Minibinder design against a bacterial TrmH family RNA methyltransferase

Target sequence, which may be a single domain of the protein: MEIIVVLDNIRSGFNVGNILRTTEFLGIKKIIALGITPLPPHKEVIKTSLGAENNLEFERRYRLKSLIEELKKEKYKIIAIEQSKNSIPYYKFTKKFKKIALIVGNEIKGINKKHLQLCDYILEVPKKGKIKESLNVGIAFAIVLSHLVFHSKSS

Starting binder, 63 residues: MSISEEYAKFVKHLFSLLLQNLEHNKKKGGKASKNQAEIILDVFEPMFEAVEKDKKKKKKKKH

The predicted pose of the binder on its target:
Amino acid sequence: MEIIVVLDNIRSGFNVGNILRTTEFLGIKKIIALGITPLPPHKEVIKTSLGAENNLEFERRYRLKSLIEELKKEKYKIIAIEQSKNSIPYYKFTKKFKKIALIVGNEIKGINKKHLQLCDYILEVPKKGKIKESLNVGIAFAIVLSHLVFHSKSS
Amino acid sequence: MSISEEYAKFVKHLFSLLLQNLEHNKKKGGKASKNQAEIILDVFEPMFEAVEKDKKKKKKKKH
């Protein structure tokens, strides 16, 4: 299974560094960063990624729609992490694909609705508790990516 | 390597991310870190239950 991680305008170098650590830990190599997303050698990213950046490949892009269209032509299934009208809990997603592009969105705005409509699947990390604070994007990413990786290896 | 072993390595990684988040939030006080810990515990339950159901199905097939 091949996975490309797409970072859609993530603002925090701390969050990017977390995502790089998880990506490297799970053996995924490719990061595509859109727009304002900080990448190595950005100071806060490197401070947080703790060397994981040295085992990763980076590409910067500026238009998510064209990237999605290109990835679909290359046979990638486009999966977004987001809470939306059409999202499903990540643990109910049981399909196994050879090529996945996993999109993580802006900490505040998430992924634009028009771009979500282009995604094949939208996975959420549901919250049952009463705490209104949202789950950190790096942690949500770790949960969803690990599910995709471990589910592909089971049975 | 079994799925249980890969899962255990991931749990260690996840705790490492939580510790990194705690250190990052020190200047904001402990409230943000406590909230994140509660949210994470809440979301882990379905993942654990799904793994346990799969193990039980495999044991039943051996009988």

The binder lays two helices against a largely hydrophobic surface. Helix 1 runs from target Phe150 and Lys153, across target Phe25, Leu26 and Ala142, to target Arg21, Asn18 and Phe14. Helix 2 meets target Ile139 and Ile143 and the loop that carries target Lys127, Ile131 and Leu135. All structures and outcomes here are computed rather than measured, so every statement about binding is a prediction. Mutations always refer to the binder, and each step is made on, and compared with, the best design so far.

Step 1. His13Phe and Leu14Phe are made together in helix 1. His13 lies against target Arg21, Thr22 and Phe25 and hydrogen-bonds to the threonine, while Leu14 only grazes target Ala142. The pair is predicted to strengthen binding, and both mutations are carried forward. Phe13 keeps the same neighbors without the hydrogen bond. Binder Phe14 now reaches target Ile139, Ala142 and Ile143, and binder Asn21 also comes against Ile139. The larger ring at position 14 probably covers nonpolar surface that leucine left open, though the two mutations cannot be credited separately.

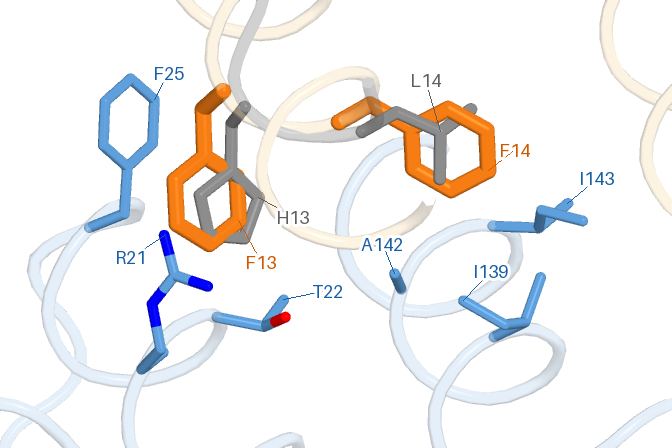
His13Phe and Leu14Phe beside target Arg21, Thr22, Phe25, Ile139, Ala142 and Ile143, with old side chains in gray, new ones in orange and target residues in blue. In every panel, a dashed line is a polar contact in that particular model; the text goes by what most predictions agree on, which may be fewer bonds.

Step 2. Phe14Glu puts an acid in place of the binder ring that rests on target Ile139, Ala142 and Ile143. Predicted affinity falls sharply, and binder Phe14 stays. The variant cannot be placed reliably on the target, so there are no new contacts to read. A carboxylate is costly to strip of water, and these aliphatic neighbors offer nothing in return, which is the likely cause.

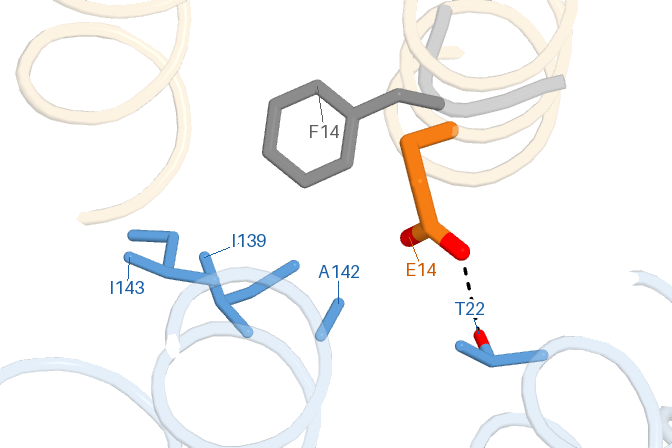
Phe14Glu with target Thr22, Ile139, Ala142 and Ile143.

Step 3. Tyr7Glu changes a residue early in helix 1 that leans on target Phe150. Predicted binding is essentially unchanged, and the mutation is not adopted. Glu7 still touches Phe150, while binder Ile40 and Val43 lose their contacts with target Ile139 and Ile143. Position 7 appears not to need a ring, perhaps because at the edge of the interface a side chain can touch the target and leave its charge in water.

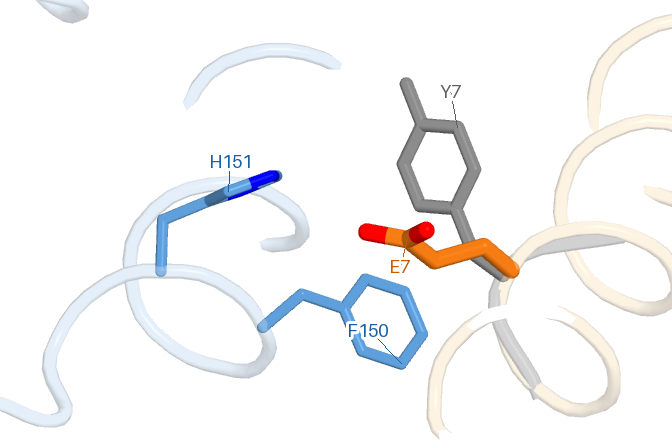
Tyr7Glu next to target Phe150 and His151.

Step 4. Pro46Arg replaces a proline in helix 2 that has no consistent contact with the target. The variant outperforms the best design so far in silico and takes its place. Arg46 reaches target Tyr91, and binder Asn35 and Glu38 pick up target Lys128, with Asn35 hydrogen-bonding to its backbone. On helix 1, Leu17 and Gln20 loosen against target Arg21, and Gln20 loses its bond to the backbone of target Thr48. Proline lacks the amide hydrogen that a regular helix uses, so removing it may let helix 2 settle against the loop. That could matter as much as the arginine's own contact.

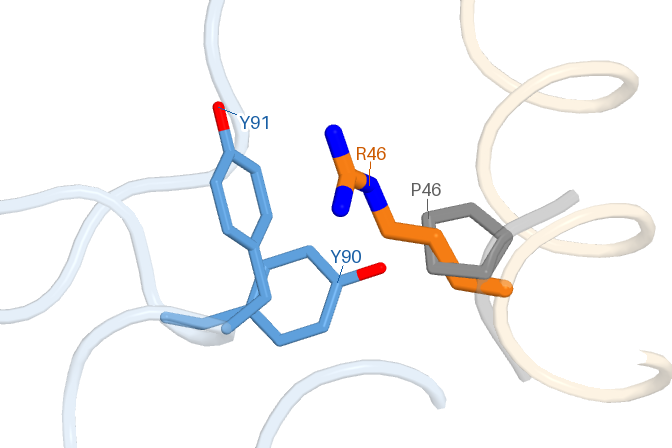
Pro46Arg near target Tyr90 and Tyr91, with the old binder laid onto the new pose.

Step 5. His24Glu, Asp54Ala and Lys57Arg come as a set. His24 touches target Phe14, whereas Asp54 and Lys57, late in helix 2, have no lasting partner on the target. The result is a predicted gain, and all three are kept. Glu24 remains against target Phe14, Ala54 stays clear of the target, and Arg57 hydrogen-bonds to the backbone of target Ser154. Binder Ile40 also meets target Leu135. The new bond may help, as may alanine's greater preference for a helix, but no variant separates these effects.

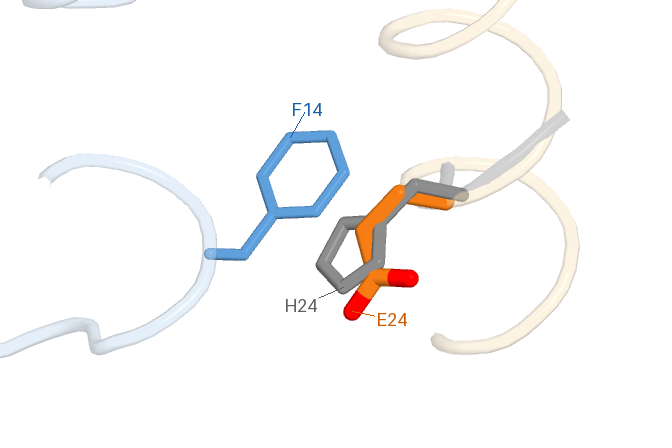
His24Glu beside target Phe14.

Step 6. Phe10Leu, Leu18Met and Glu38Gln are tried together. Phe10 sits among target Phe25, Leu26, Ala142, Ser146 and Phe150, Leu18 touches target Ile139, and Glu38 lies along target Lys128. The design is predicted to bind far worse and is dropped. Leu10 retains only Phe150, Met18 has no stable contact, and Gln38 just brushes Lys128. Binder Ile3, Tyr7 and Phe14 also lose contacts, although Ser16 and Gln20 gain hydrogen bonds. Removing the ring from the hollow around position 10 is the most plausible cause, but the other two mutations may share in the loss.

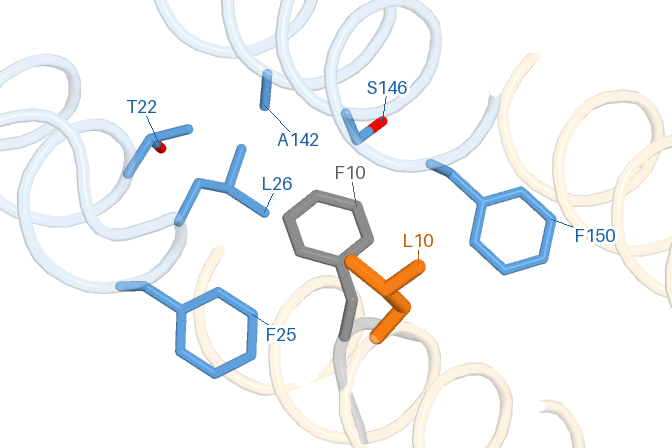
Phe10Leu among target Thr22, Phe25, Leu26, Ala142, Ser146 and Phe150.

Step 7. Asn21Tyr alters a helix 1 residue that hydrogen-bonds to target Asn136 and touches target Ile139. Predicted affinity holds level, so Asn21 is retained. Tyr21 contacts both of those target residues but makes no hydrogen bond. The position evidently has room for a larger neutral side chain, whose added surface may offset the missing bond.

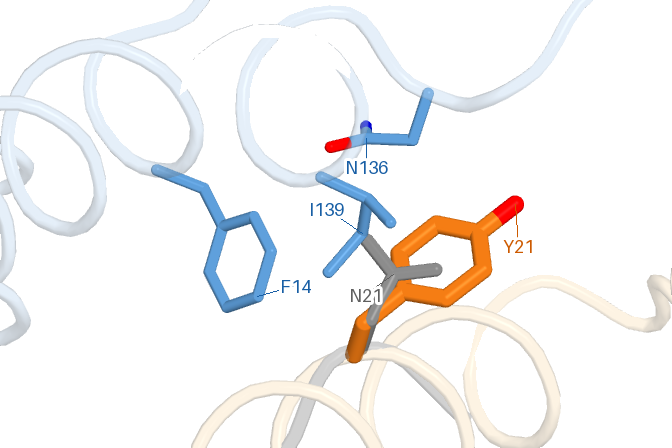
Asn21Tyr with target Phe14, Asn136 and Ile139.

Step 8. Ile39Thr changes the helix 2 residue that rests on target Lys127, Lys128 and Leu135. The variant ties with the best design so far in silico and is set aside. Thr39 keeps Leu135 and hydrogen-bonds to the backbone of Lys128. Binder Asn35 gains target Ile131, and binder Glu38 bonds to the backbone of target Gly129. The loop offers both nonpolar surface and exposed backbone, so this looks like an even trade between the two.

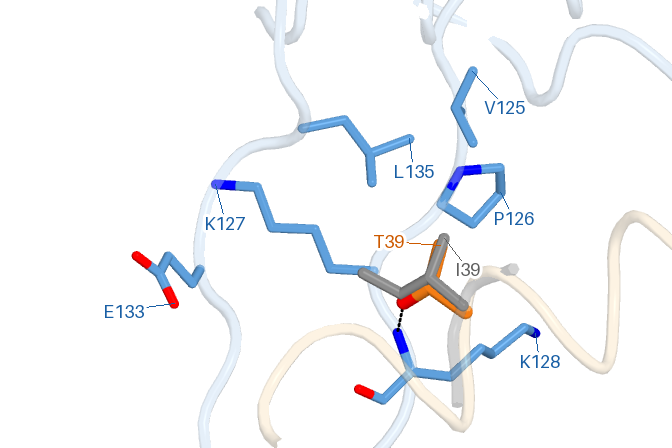
Ile39Thr against the target loop, including Lys127, Lys128, Glu133 and Leu135.

Step 9. Gln20Ile, Ser33Asn and Ile39Trp are combined. Gln20 hydrogen-bonds to target Arg21, Ser33 in the binder's loop bonds to target Glu133, and Ile39 contacts target Lys127, Lys128 and Leu135. A large predicted loss follows, and none of the three is kept. Ile20 gives up the arginine and touches target Phe14, while Asn33 preserves the bond to Glu133. Trp39 spreads over target Val125, Pro126, Lys127, Ser134 and Leu135 and bonds to the backbone of Pro126. Meanwhile binder Gln36 loses Leu135, and binder Ile3 and Glu6 part from target Lys153, breaking a salt bridge. The bulky indole may shift the whole binder, or the lost bond to Arg21 may be responsible. Either way, a well-surrounded new side chain does not ensure a better design.

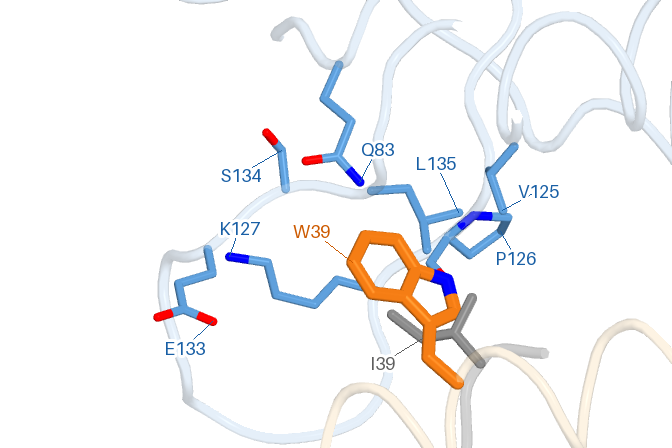
Ile39Trp with target Val125, Pro126, Lys127, Ser134 and Leu135.

Step 10. Lys9Glu and Leu17Tyr both fall in helix 1. Lys9 skims target Phe25, and Leu17 fits against target Asn18 and Ile139. The pair is predicted to weaken binding greatly and is discarded. Glu9 remains marginal. Tyr17 keeps the leucine's partners, adds target Gly138 and hydrogen-bonds to the backbone of Ile139. However, binder Asn21 comes away from target Asn136, and binder Ile40 from target Leu135. Tyrosine may be too long for this central spot and prop its neighbors off the surface, though the charge reversal at position 9 cannot be excluded.

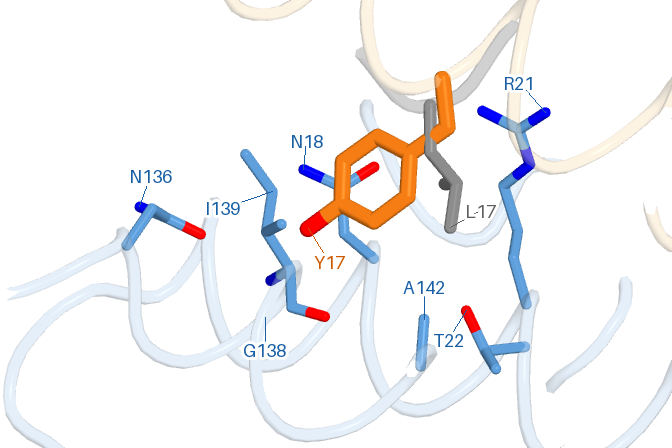
Leu17Tyr near target Asn18, Asn136, Gly138 and Ile139.

Step 11. Tyr7Met returns to the binder residue that leans on target Phe150. Predicted affinity rises, and Met7 joins the best design so far. It touches the same phenylalanine and nothing else changes, so the contacts do not explain the gain. A flexible, uncharged chain might fit that ring more closely than either tyrosine or glutamate.

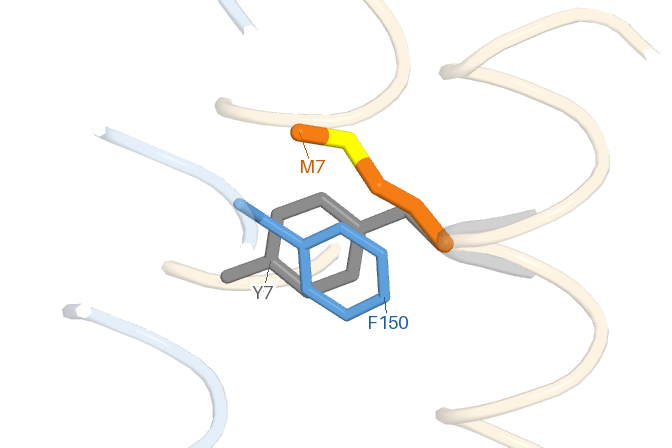
Tyr7Met beside target Phe150.

Step 12. Lys9Leu, Glu24Ala and Arg57Leu swap three charged residues for nonpolar ones. Lys9 is in slight contact with target Phe25, Glu24 lies on target Phe14, and Arg57 by now only grazes target Ser154. The variant underperforms in silico by a wide margin and is not taken forward. It yields no trustworthy binding pose. The light contacts of the old residues do little to explain so large a loss, and it cannot be assigned to any one mutation.

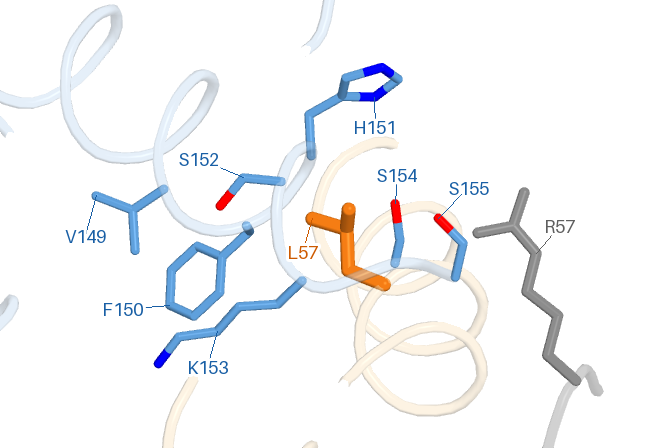
Arg57Leu near target residues Val149 to Ser155, with the variant laid onto the earlier design's pose.

Step 13. Ile39Thr is made again, now with Met7 present, and Ile39 still rests on target Lys127, Lys128 and Leu135. There is no clear predicted change, and isoleucine stays. As before, Thr39 touches Leu135 and bonds to the backbone of Lys128, and binder Glu38 bonds to the backbone of target Gly129. This time binder Asn35 loses its own bond to Lys128, and binder Leu17 loses target Ile139. The repeat supports the idea that either small, branched side chain suits this position.

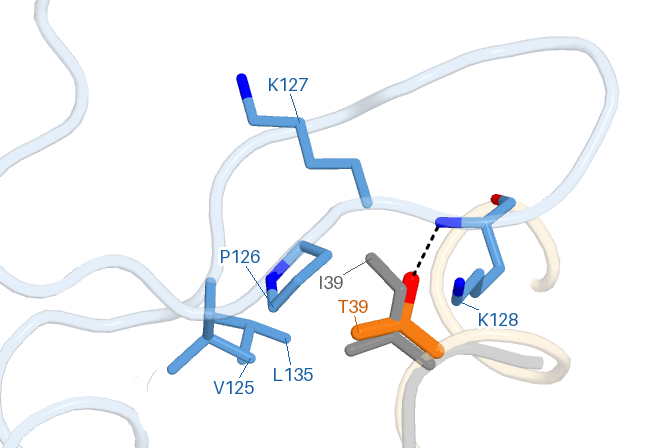
Ile39Thr with target Val125, Pro126, Lys127, Lys128 and Leu135.

Step 14. Asn21Lys replaces an amide that touches target Phe14 and Ile139 and hydrogen-bonds to target Asn136. Predicted affinity falls steeply, so the asparagine remains. No dependable pose emerges for the variant. Since tyrosine was tolerated without that hydrogen bond, neither size nor the lost bond is a sufficient explanation. The likelier problem is a positive charge held among nonpolar and neutral target residues.

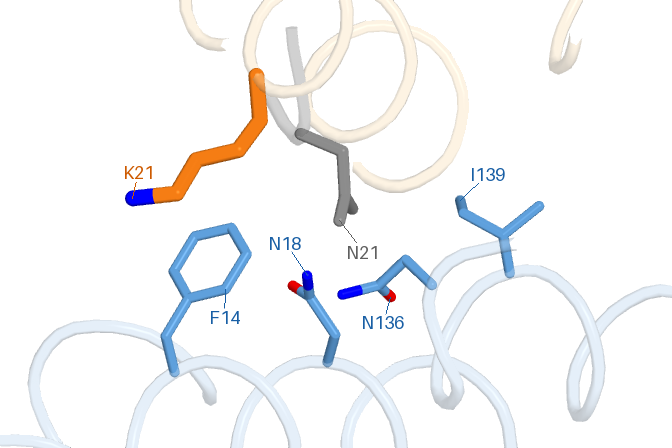
Asn21Lys near target Phe14, Asn18, Asn136 and Ile139, with the variant laid onto the earlier design's pose.

Step 15. Asn35Met and Val43Ala are paired in helix 2. Asn35 hydrogen-bonds to the backbone of target Lys128 and touches target Ile131, while Val43 meets target Ile143. The design is predicted to bind much worse, and both mutations are dropped. Met35 lies against target Lys128 and Glu133 without the bond, and Ala43 still reaches Ile143. Binder Asn21 and Gln36 lose hydrogen bonds to target Asn136 and Ser134, and binder Ile39 leaves target Leu135. New bonds from binder Ser16 and Gln20 do not make up the difference. Helix 2 seems to lose its seating on the loop, through either mutation or both.

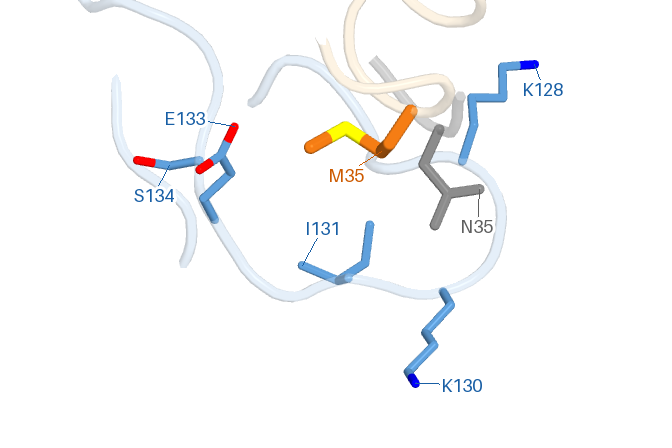
Asn35Met with target Lys128, Lys130, Ile131, Glu133 and Ser134.

Step 16. Ile3Leu, Glu6Lys and Glu24Gln alter the two ends of helix 1. Ile3 and Glu6 touch target Phe150, Ile3 also meets target Lys153, and Glu6 forms a salt bridge with that lysine. Glu24 lies on target Phe14. Predicted binding is about the same, and the set is not adopted. Leu3 shifts to target Lys153 and Ser154, Gln24 keeps its contact, and Lys6 places a like charge close to Lys153. Water probably screens charges at this rim, although the mutations could also be offsetting one another.

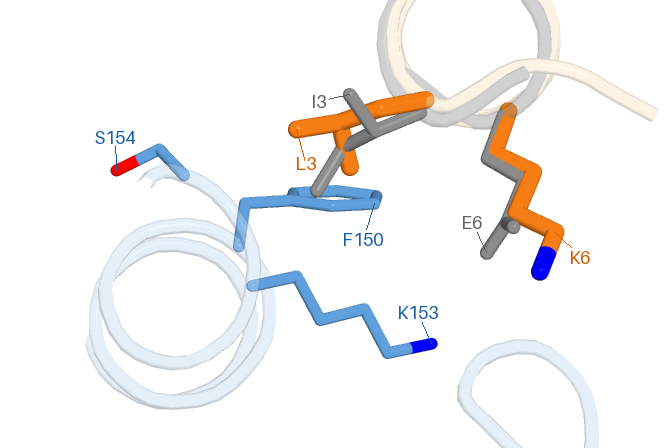
Ile3Leu and Glu6Lys beside target Phe150, Lys153 and Ser154.

The overall best is the design from step 11, carrying Tyr7Met, His13Phe, Leu14Phe, His24Glu, Pro46Arg, Asp54Ala and Lys57Arg. It is predicted to bind far better than the starting design, and its interface is modeled with confidence.

Final binder: MSISEEMAKFVKFFFSLLLQNLEENKKKGGKASKNQAEIILDVFERMFEAVEKAKKRKKKKKH

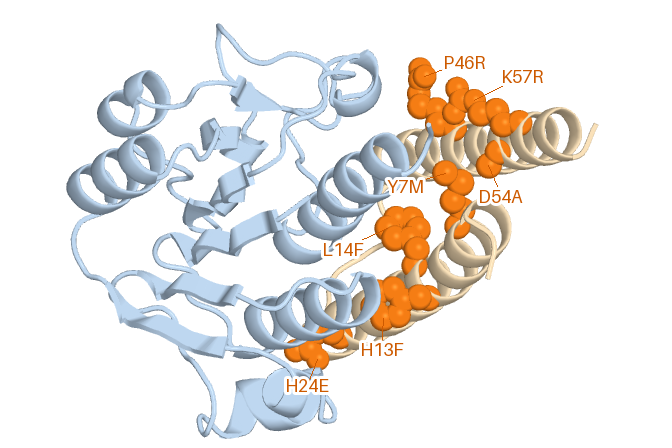
The whole final complex, with the target in pale blue, the binder in pale orange and side chains that differ from the start as orange spheres.

For this target, the predictions favor a hydrophobic face on helix 1. Binder Phe10, Phe13 and Phe14 cover the surface formed by target Thr22, Phe25, Leu26, Ile139, Ala142 and Ile143, with binder Leu17 and Leu18 alongside. Methionine is the preferred residue tried at binder position 7, against target Phe150. Binder position 21 accepts a neutral amide or a tyrosine, and binder Gln20 supplies a hydrogen bond to target Arg21.

On helix 2, the predictions favor Asn35 and Gln36 bonding to the backbone of the target loop, isoleucine or threonine at 39 against target Leu135, and Val43 against target Ile143. Arginine is preferred to proline at binder position 46, near target Tyr91. Charge seems to matter less at binder positions 6 and 7 on the rim.

The clearest things to avoid are glutamate at binder position 14 and lysine at 21, each a large predicted loss on its own. Shrinking Phe10, enlarging 17 or 39 to an aromatic, removing the amides at 20 or 35, trimming Val43 and making 9, 24 and 57 nonpolar all appear in large predicted losses too. These were tried only in combination, so each is a weaker warning.